# Reshaping a minibinder for an HxlR-type protein

The target was an HTH hxlR-type domain-containing protein from Bacillales.

Target sequence: MTHKKYHNPTEATLERIGGKWKTAILCLLAEQGAMRNGEILRTLSPVTQKMLTQQLKELEADGLILRTVFPEVPPKVVYELTDSGRSIRMVLDPLCEWGKRFVNTVNRDTRTGIE

Starting binder sequence: SNSDASSEESKALFSAAKALFRMIMEPIADQAEEVKKNPGSAAEPEDRELLSKLQQSLKKLIRFMRRNFSDEELEEFLAEYLAEVAAAQ

Co-folded model of the target and the binder:
Amino acid sequence: MTHKKYHNPTEATLERIGGKWKTAILCLLAEQGAMRNGEILRTLSPVTQKMLTQQLKELEADGLILRTVFPEVPPKVVYELTDSGRSIRMVLDPLCEWGKRFVNTVNRDTRTGIE
Amino acid sequence: SNSDASSEESKALFSAAKALFRMIMEPIADQAEEVKKNPGSAAEPEDRELLSKLQQSLKKLIRFMRRNFSDEELEEFLAEYLAEVAAAQ
């Protein structure tokens, strides 16, 4: 016996579409080039830092993005597409269109309390 | 050339291709689920066009993968993917 209980509509929406943040991140990096964590977080609101961190780790493990740490104080961490990610670029434009619709949908639901 | 670096590049490329396959399949699967829940409903023209673009990109990705990876590798990936889909139900 299994069931899923959500504490609020925003949480349920974000969990259901968690994997779709990968698409949004890839599209952002494809359009903007290398970006810091904070820049990605602010641009993809309402994504949480926890969700963003998890998705970035998975994208890195998948070989789609490269994480570079510059030895500054505090350390500067930058993300960008890998050569592999860029070489399969034929699929990114339609994913970007879909990802933008996803982000717009989540923003609308979050502002209205996700009915 | 045929080196260890070339083999690592091929592994990285396969990993990226598999990840993109899963990501393209997500909106396609979502649309199939919507049709299943609402038989006879027509998708909006923009949604149909975007879905068509995604399906064409999937076909291009599949051709890329068949050109760059062995049938054994691709069969193993497909089995892995189908098991993931079944587990999600």
């Amino acid at each position: 016996m299994t069931h899923k209980k959500y504490h609020n509509p925003t949480e349920a929406t974000l969990e259901r579409i968690g994997g779709k943040w990968k698409t949004a991140i890839l599209c952002l990096l494809a359009e903007q080039g290398a970006m810091r964590n904070g820049e990605i977080l602010r641009t993809l609101s309402p994504v949480t830092q926890k969700m963003l961190t998890q998705q970035l780790k998975e994208l890195e493990a998948d070989g789609l993005i490269l994480r570079t740490v510059f030895p500054e104080v505090p350390p500067k961490v930058v993300y960008e597409l890998t050569d592999s990610g860029r070489s399969i670029r034929m699929v990114l434009d339609p994913l970007c269109e879909w990802g933008k619709r996803f982000v717009n949908t989540v923003n609308r639901d979050t502002r209205t309390g996700i009915e | 050339s045929n080196s260890d670096a070339s083999s690592e590049e091929s592994k990285a490329l396969f990993s990226a291709a598999k990840a993109l396959f899963r990501m393209i399949m997500e909106p396609i699967a979502d649309q199939a689920e919507e049709v299943k829940k609402n038989p006879g409903s027509a998708a909006e023209p923009e949604d149909r066009e975007l879905l068509s673009k995604l399906q064409q990109s999937l076909k291009k990705l599949i051709r890329f993968m068949r050109r760059n990876f062995s049938d054994e590798e691709l069969e193993e990936f497909l089995a892995e993917y189908l098991a993931e889909v079944a587990a999600a139900q």

All structures and binding changes described here were computed predictions, not lab measurements.

## Candidate 1

The first candidate put serine in place of the binder's Leu13, tyrosine in place of Ala19, arginine in place of Lys53 and methionine in place of Leu54. On the target, Leu13 had touched Ser84; Ala19, Asp62 and Leu64; Lys53, Pro94 and Glu97; and Leu54, Pro94, Leu95 and Trp98.

The prediction flagged a large possible affinity loss, so the starting design stayed. No reliable pose emerged. Tyrosine may have been too bulky for alanine's space, but no swap was tested alone.

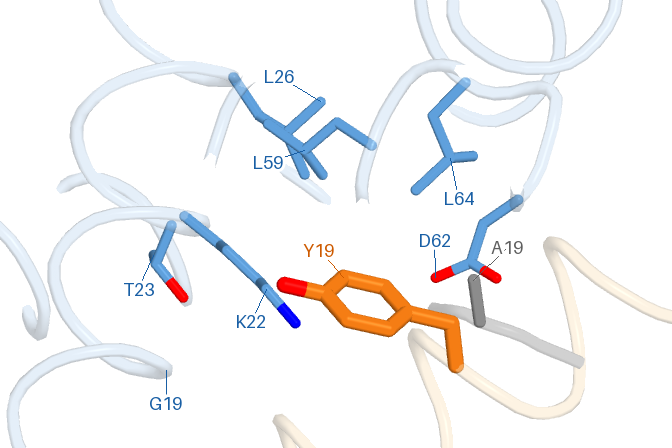
Tyrosine (orange) in place of Ala19 (gray), with target residues including Asp62 and Leu64 in blue. Throughout, dashed lines are the polar contacts of just the one model drawn; some don't hold up in repeat predictions, and the text doesn't count them.

## Candidate 2

Glutamate went in place of Ala12, which had grazed target Ser84 from the binder's first helix.

This swap was predicted to strengthen binding and was carried forward. Glu12 lay against target Gly63 and Ser84 and hydrogen-bonded to the serine. A longer, polar side chain plausibly suited this polar patch, though the hydrogen bond itself need not have been the cause.

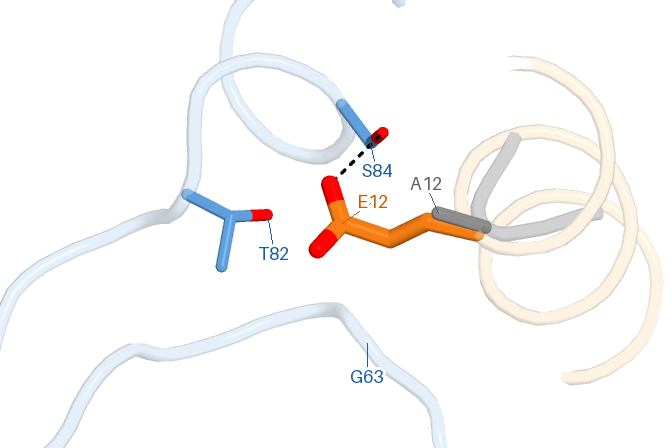
Glutamate in place of Ala12, with target Gly63, Thr82 and Ser84.

## Candidate 3

In the binder's second helix, alanine went in place of Leu61, which had rested on target Val91.

Predicted affinity was compromised, and leucine stayed. Ala61 scarcely reached Val91, suggesting that the shorter side chain gave up useful hydrophobic packing.

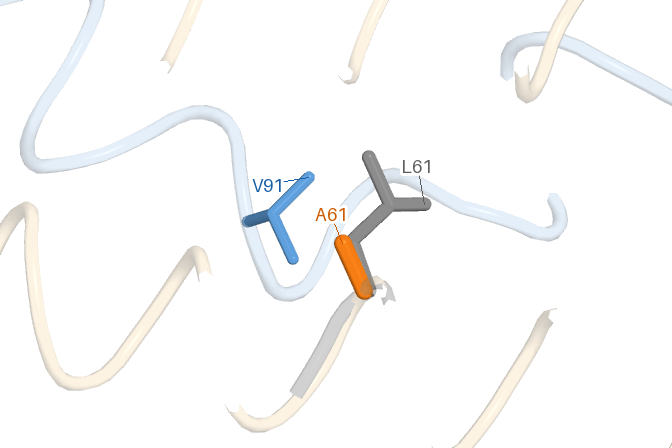
Alanine in place of Leu61, with target Val91.

## Candidate 4

The first helix received phenylalanine in place of Glu26 and alanine in place of Pro27. Both old residues had leaned on target Trp98.

If tested, this candidate was expected to come out ahead of the best design so far, and both swaps were kept. Phe26 spread across target Arg16, Gly19, Lys20 and Trp98. Ala27 still met that tryptophan, now joined by binder Asp30 and Gln31. The aromatic ring probably buried more surface, and removing proline may have steadied the helix, but the two effects could not be separated.

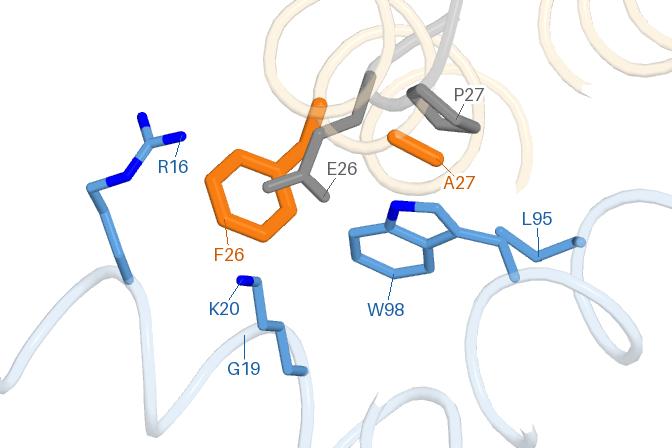
Phenylalanine in place of Glu26 and alanine in place of Pro27, with target Arg16, Gly19, Lys20 and Trp98.

## Candidate 5

Glutamine went in place of Glu12, threonine in place of Met23, leucine in place of Ile24 and isoleucine in place of Leu50. On the target, Glu12 had contacted Thr82 and Ser84; Met23, Lys22, Thr23, Leu26 and Leu95; Ile24, Leu95; and Leu50, Glu97, Trp98 and Arg101.

With these swaps, the binder's modelled grip was far worse, and none was kept. Gln12 retained the hydrogen bond to Ser84 and Leu24 still met Leu95, but Thr23 in the binder reached only Leu95, and Ile50 lost Glu97. Reduced reach at positions 23 and 50 was a plausible cause.

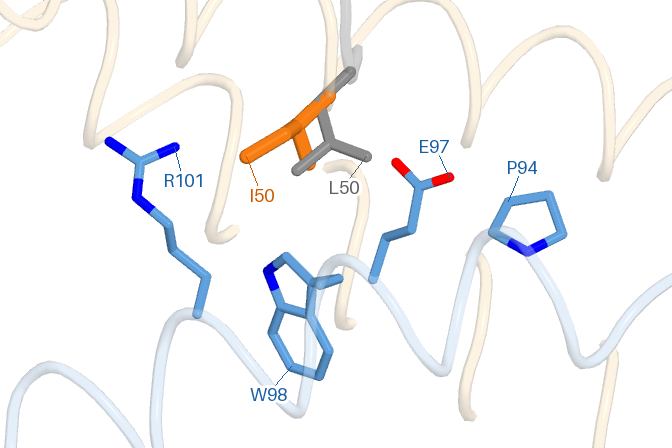
Isoleucine in place of Leu50, with target Glu97, Trp98 and Arg101.

## Candidate 6

Proline went in place of Leu20, which had nestled among target Leu64, Ile88 and Leu92.

This sequence was predicted to bind far more loosely and was dropped. Pro20 kept those neighbors, but binder Glu12 and Ser15 lost their hydrogen bonds to the target. Proline cannot donate a backbone hydrogen bond, so it probably distorted the first helix.

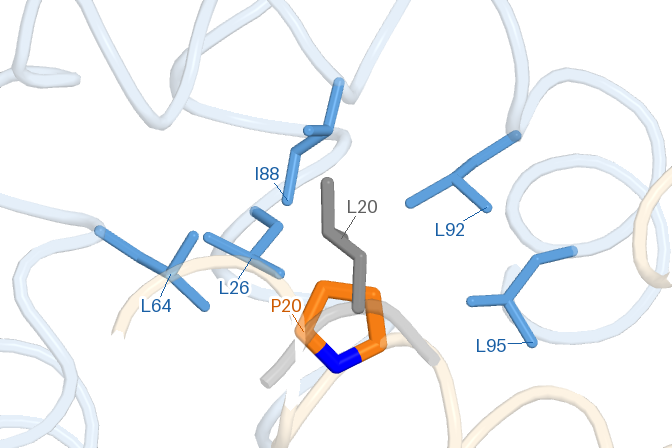
Proline in place of Leu20, with target Leu64, Ile88 and Leu92.

## Candidate 7

This candidate carried glutamate in place of Ile24, aspartate in place of Phe26, tyrosine in place of Ala27 and histidine in place of Leu50. Ile24 had touched target Leu95, while the others surrounded target Trp98.

The computation flagged a large possible loss of affinity, and the set was discarded. There was no trustworthy pose to inspect, though putting charges against largely nonpolar surface was probably costly.

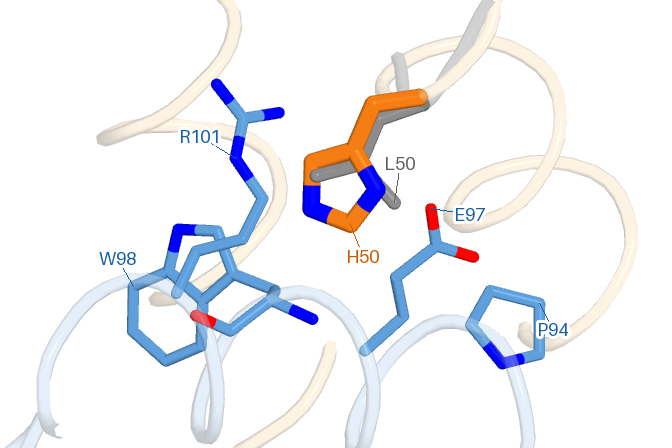
Histidine in place of Leu50, overlaid on the earlier design's pose, with target Glu97, Trp98 and Arg101.

## Candidate 8

Serine went in place of Ala17 and glutamine in place of Phe64. The alanine had skimmed target Ile88, and the phenylalanine had pressed against it.

The pair was predicted to leave binding about unchanged and was not adopted. Ser17 made no lasting contact, and Gln64 only brushed target Ser87 and Ile88. An aromatic ring at position 64 therefore seemed dispensable.

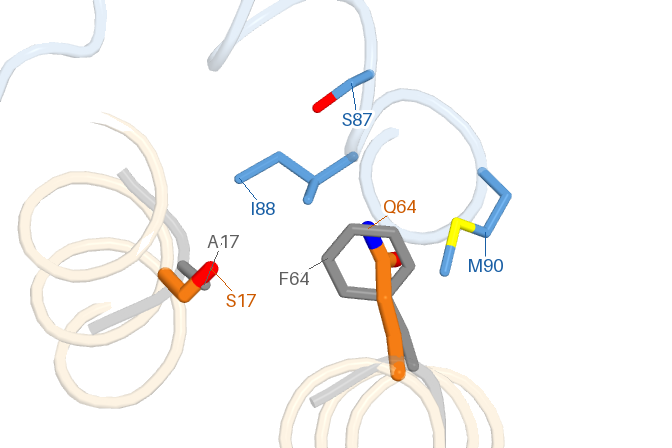
Glutamine in place of Phe64 and serine in place of Ala17, with target Ser87, Ile88 and Met90.

## Candidate 9

Glycine went in place of Ala17, threonine in place of Leu50, and alanine in place of both Ile24 and Lys53. On the target, Ala17 had grazed Ile88, Ile24 had met Leu95, and Leu50 had covered Glu97, Trp98 and Arg101. Lys53 had touched Pro94 and formed a salt bridge with Glu97.

Predicted affinity fell, leaving the best design so far in place. Gly17, Ala24 and Thr50 made only glancing contacts, while Ala53 kept Pro94 without the salt bridge. Trimming so many side chains likely cost both packing and charge pairing.

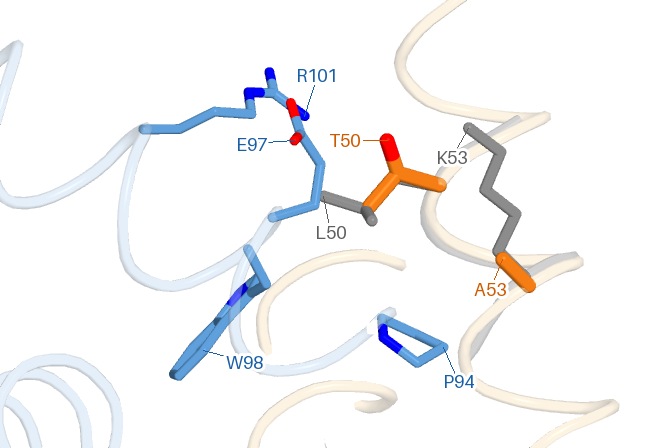
Threonine in place of Leu50 and alanine in place of Lys53, with target Pro94, Glu97, Trp98 and Arg101.

## Candidate 10

Aspartate went in place of Glu12 and serine in place of Gln89. Glu12 had touched target Thr82 and hydrogen-bonded to Ser84, whereas Gln89, at the binder's end, had no stable target partner.

The candidate was expected to finish roughly level with the best design so far, which was retained. The shorter Asp12 hardly met Ser84, and Ser89 remained unengaged. Apparently the hydrogen bond was not essential.

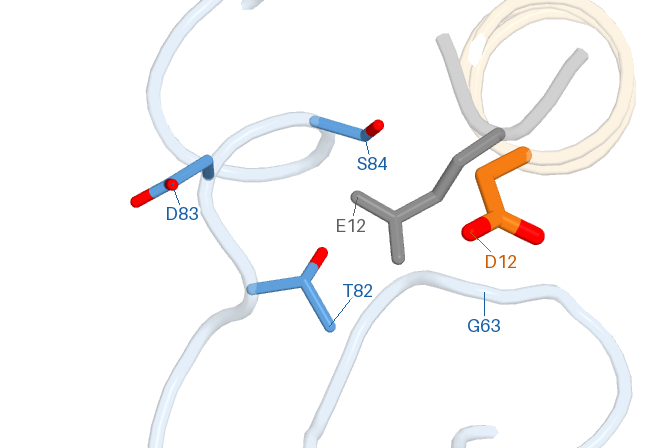
Aspartate in place of Glu12, with target Thr82 and Ser84.

## Candidate 11

Next came valine in place of Glu12, the partner of target Thr82 and Ser84.

With valine, the computed grip was about the same, and glutamate stayed. Val12 made only slight contact with Ser84, much as the original alanine had. The contacts thus did not explain why valine matched glutamate when alanine had not.

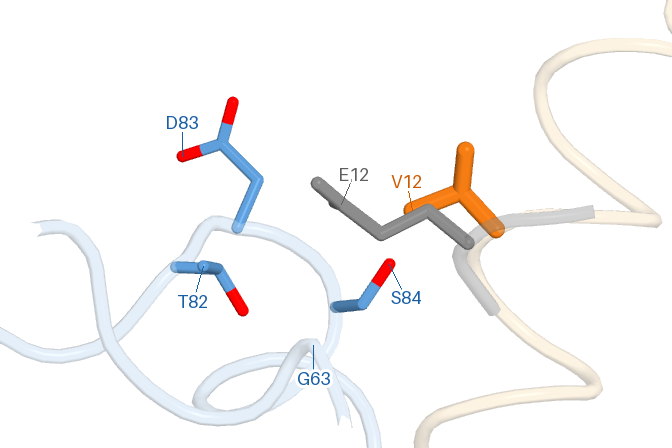
Valine in place of Glu12, with target Gly63, Thr82 and Ser84.

## Candidate 12

Alanine went in place of Leu20, arginine in place of Met23, valine in place of Leu61 and tyrosine in place of Phe64. On the target, Leu20 had touched Leu64, Ile88 and Leu92; Met23, the pocket around Leu26 and Leu95; Leu61, Val91 lightly; and Phe64, Ile88.

The sequence was predicted to bind much more loosely and was set aside. Its placement on the target was uncertain. Shrinking one hydrophobic side chain and putting a charge beside it may have undermined the center of the interface.

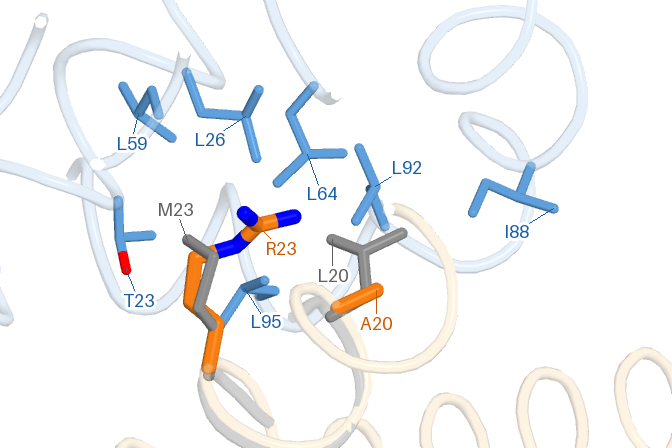
Arginine in place of Met23 and alanine in place of Leu20, overlaid on the earlier design's pose, with target Leu26, Leu64, Ile88 and Leu95.

## Candidate 13

Tryptophan went in place of Met23, which had fitted among target Lys22, Thr23, Leu26 and Leu95.

The prediction flagged a steep possible drop in affinity, so methionine remained. Trp23 gained target Leu59 and Leu64 but lost Thr23 and Leu95, and binder Phe26 came off target Gly19. The rigid ring probably could not follow a pocket that slender, flexible methionine fitted.

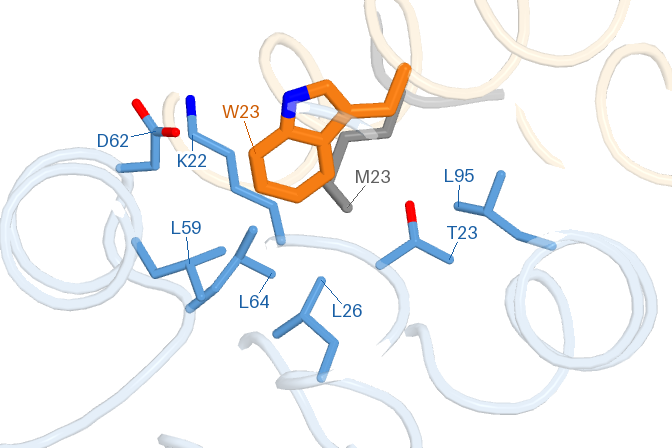
Tryptophan in place of Met23, with target Lys22, Leu26, Leu59 and Leu64.

## Candidate 14

Leucine went in place of Glu12, beside target Thr82 and Ser84.

This swap was predicted to weaken binding greatly and was not kept. The binder shifted, leaving Leu12 skimming target Asp62 and Gly63. Binder Leu20, Met23 and Phe26 lost target Leu92, Leu95 and Gly19, respectively. Since valine had been tolerated, leucine's size or shape was a likelier cause than the missing charge.

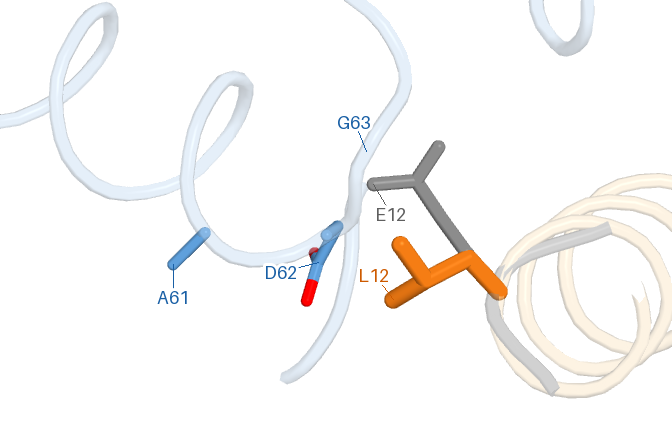
Leucine in place of Glu12, with the old binder overlaid on the new pose beside target Ala61, Asp62 and Gly63.

## Candidate 15

Methionine went in place of Ala19 and glutamine in place of Ser57. Ala19 had sat against target Asp62, while Ser57 had touched target Pro94 and hydrogen-bonded to the backbone of Val91.

Predicted affinity was severely compromised, and both swaps were dropped. No dependable pose was found. Both small residues had sat close to the target, so either longer replacement might have crowded it.

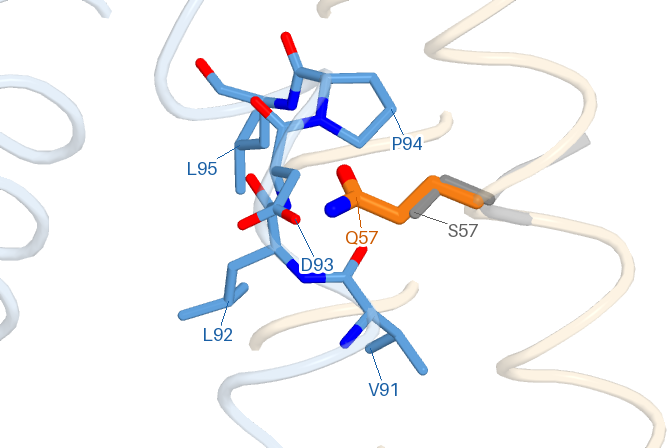
Glutamine in place of Ser57, overlaid on the earlier design's pose, with target Val91 and Pro94.

## Candidate 16

This candidate combined tyrosine in place of Asn2, valine in place of Leu20, glutamate in place of Asp30 and alanine in place of Lys59. Asn2 and Lys59 had lacked lasting target contacts. Leu20 had met target Leu64, Ile88 and Leu92, while Asp30 had paired with target Lys20 and hydrogen-bonded to Trp98.

It was expected to come out ahead of the best design so far, and all four swaps were carried forward. Val20 kept leucine's partners, and Tyr2 and Ala59 stayed unengaged. Glu30 still touched Trp98, without the hydrogen bond, and formed salt bridges with both Arg16 and Lys20 on the target. Its extra reach offered a plausible explanation, though that swap was never isolated.

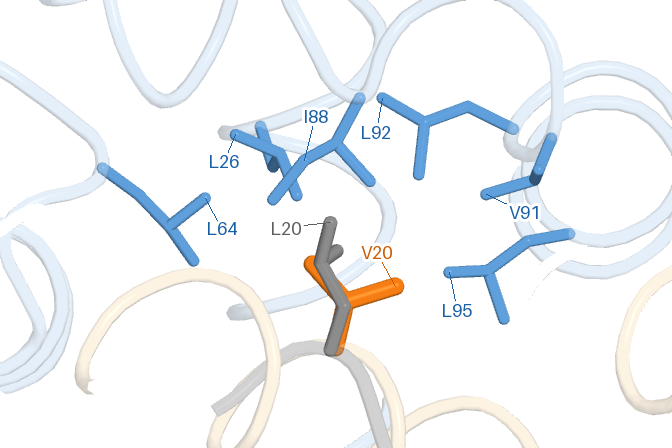
Valine in place of Leu20, with target Leu64, Ile88 and Leu92.

## Candidate 17

Valine went in place of Ala16 and aspartate in place of Arg22. Ala16 had touched target Leu64 and shared a backbone hydrogen bond with Asp62, while Arg22 had no consistent target contact.

With this pair, the modelled grip was worse, and neither swap was kept. Asp22 found no steady partner. Val16 touched target Gly63, Leu64, Ser84 and Ile88, but the backbone bond disappeared, as did hydrogen bonds from binder Glu12 and Leu13 to Ser84. The branched side chain may have wedged the helix away.

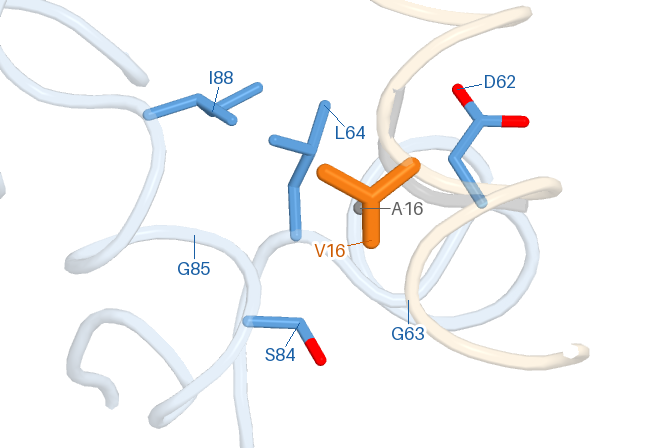
Valine in place of Ala16, with target Asp62, Leu64, Ser84 and Ile88.

## Candidate 18

Alanine went in place of Leu50 and valine in place of Ser57. Leu50 had covered target Glu97, Trp98 and Arg101, and Ser57 had bonded to the backbone of target Val91 beside Pro94.

The sequence was predicted to bind far more loosely and was discarded. Ala50 only grazed Arg101, Val57 met Val91 and Pro94 without the hydrogen bond, and binder Lys53 lost its salt bridge. Together, the swaps probably loosened the second helix's hold.

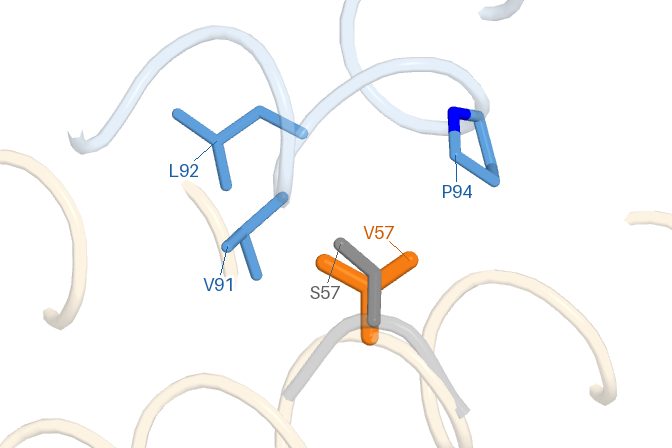
Valine in place of Ser57, with target Val91, Leu92 and Pro94.

## What this target wanted from a binder

Candidate 16 was the best overall, with far better predicted binding than the start. It carried Glu12 from candidate 2, Phe26 and Ala27 from candidate 4, and its own Tyr2, Val20, Glu30 and Ala59.

Final binder sequence: SYSDASSEESKELFSAAKAVFRMIMFAIAEQAEEVKKNPGSAAEPEDRELLSKLQQSLAKLIRFMRRNFSDEELEEFLAEYLAEVAAAQ

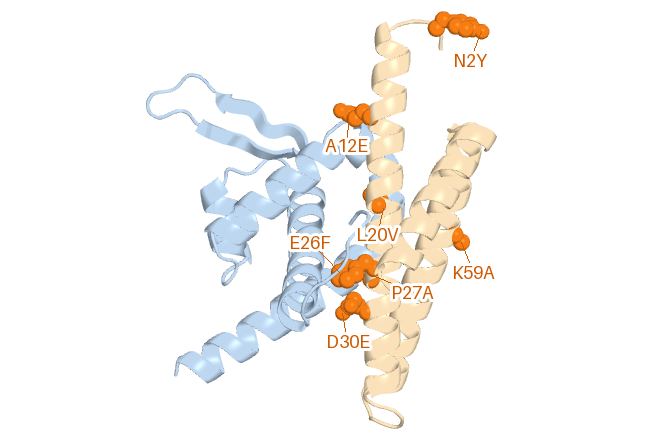
The final complex, with the target pale blue, the binder pale orange and side chains that differ from the start as orange spheres.

The predictions favored a hydrophobic center on the binder's first helix: valine or leucine at 20 against target Leu64, Ile88 and Leu92, flexible Met23 between target Leu26 and Leu95, and Ile24 alongside. Further along, they favored aromatic Phe26 together with small Ala27 around target Trp98, and an acidic residue at 30 facing target Arg16 and Lys20.

On the second helix, the favored designs kept Leu50 against target Trp98, Lys53 paired with target Glu97, and Leu61 near target Val91. They also kept small residues where the proteins came close, at binder Ala16, Ala19 and Ser57. Binder position 12 accepted glutamate, aspartate or valine, and position 64 appeared forgiving.

Single swaps argued against proline at 20, tryptophan at 23, leucine at 12 and alanine at 61. With less certainty, because the swaps came in groups, the predictions also disfavored replacing Leu50, enlarging positions 16, 19 or 57, and putting charges into the hydrophobic center.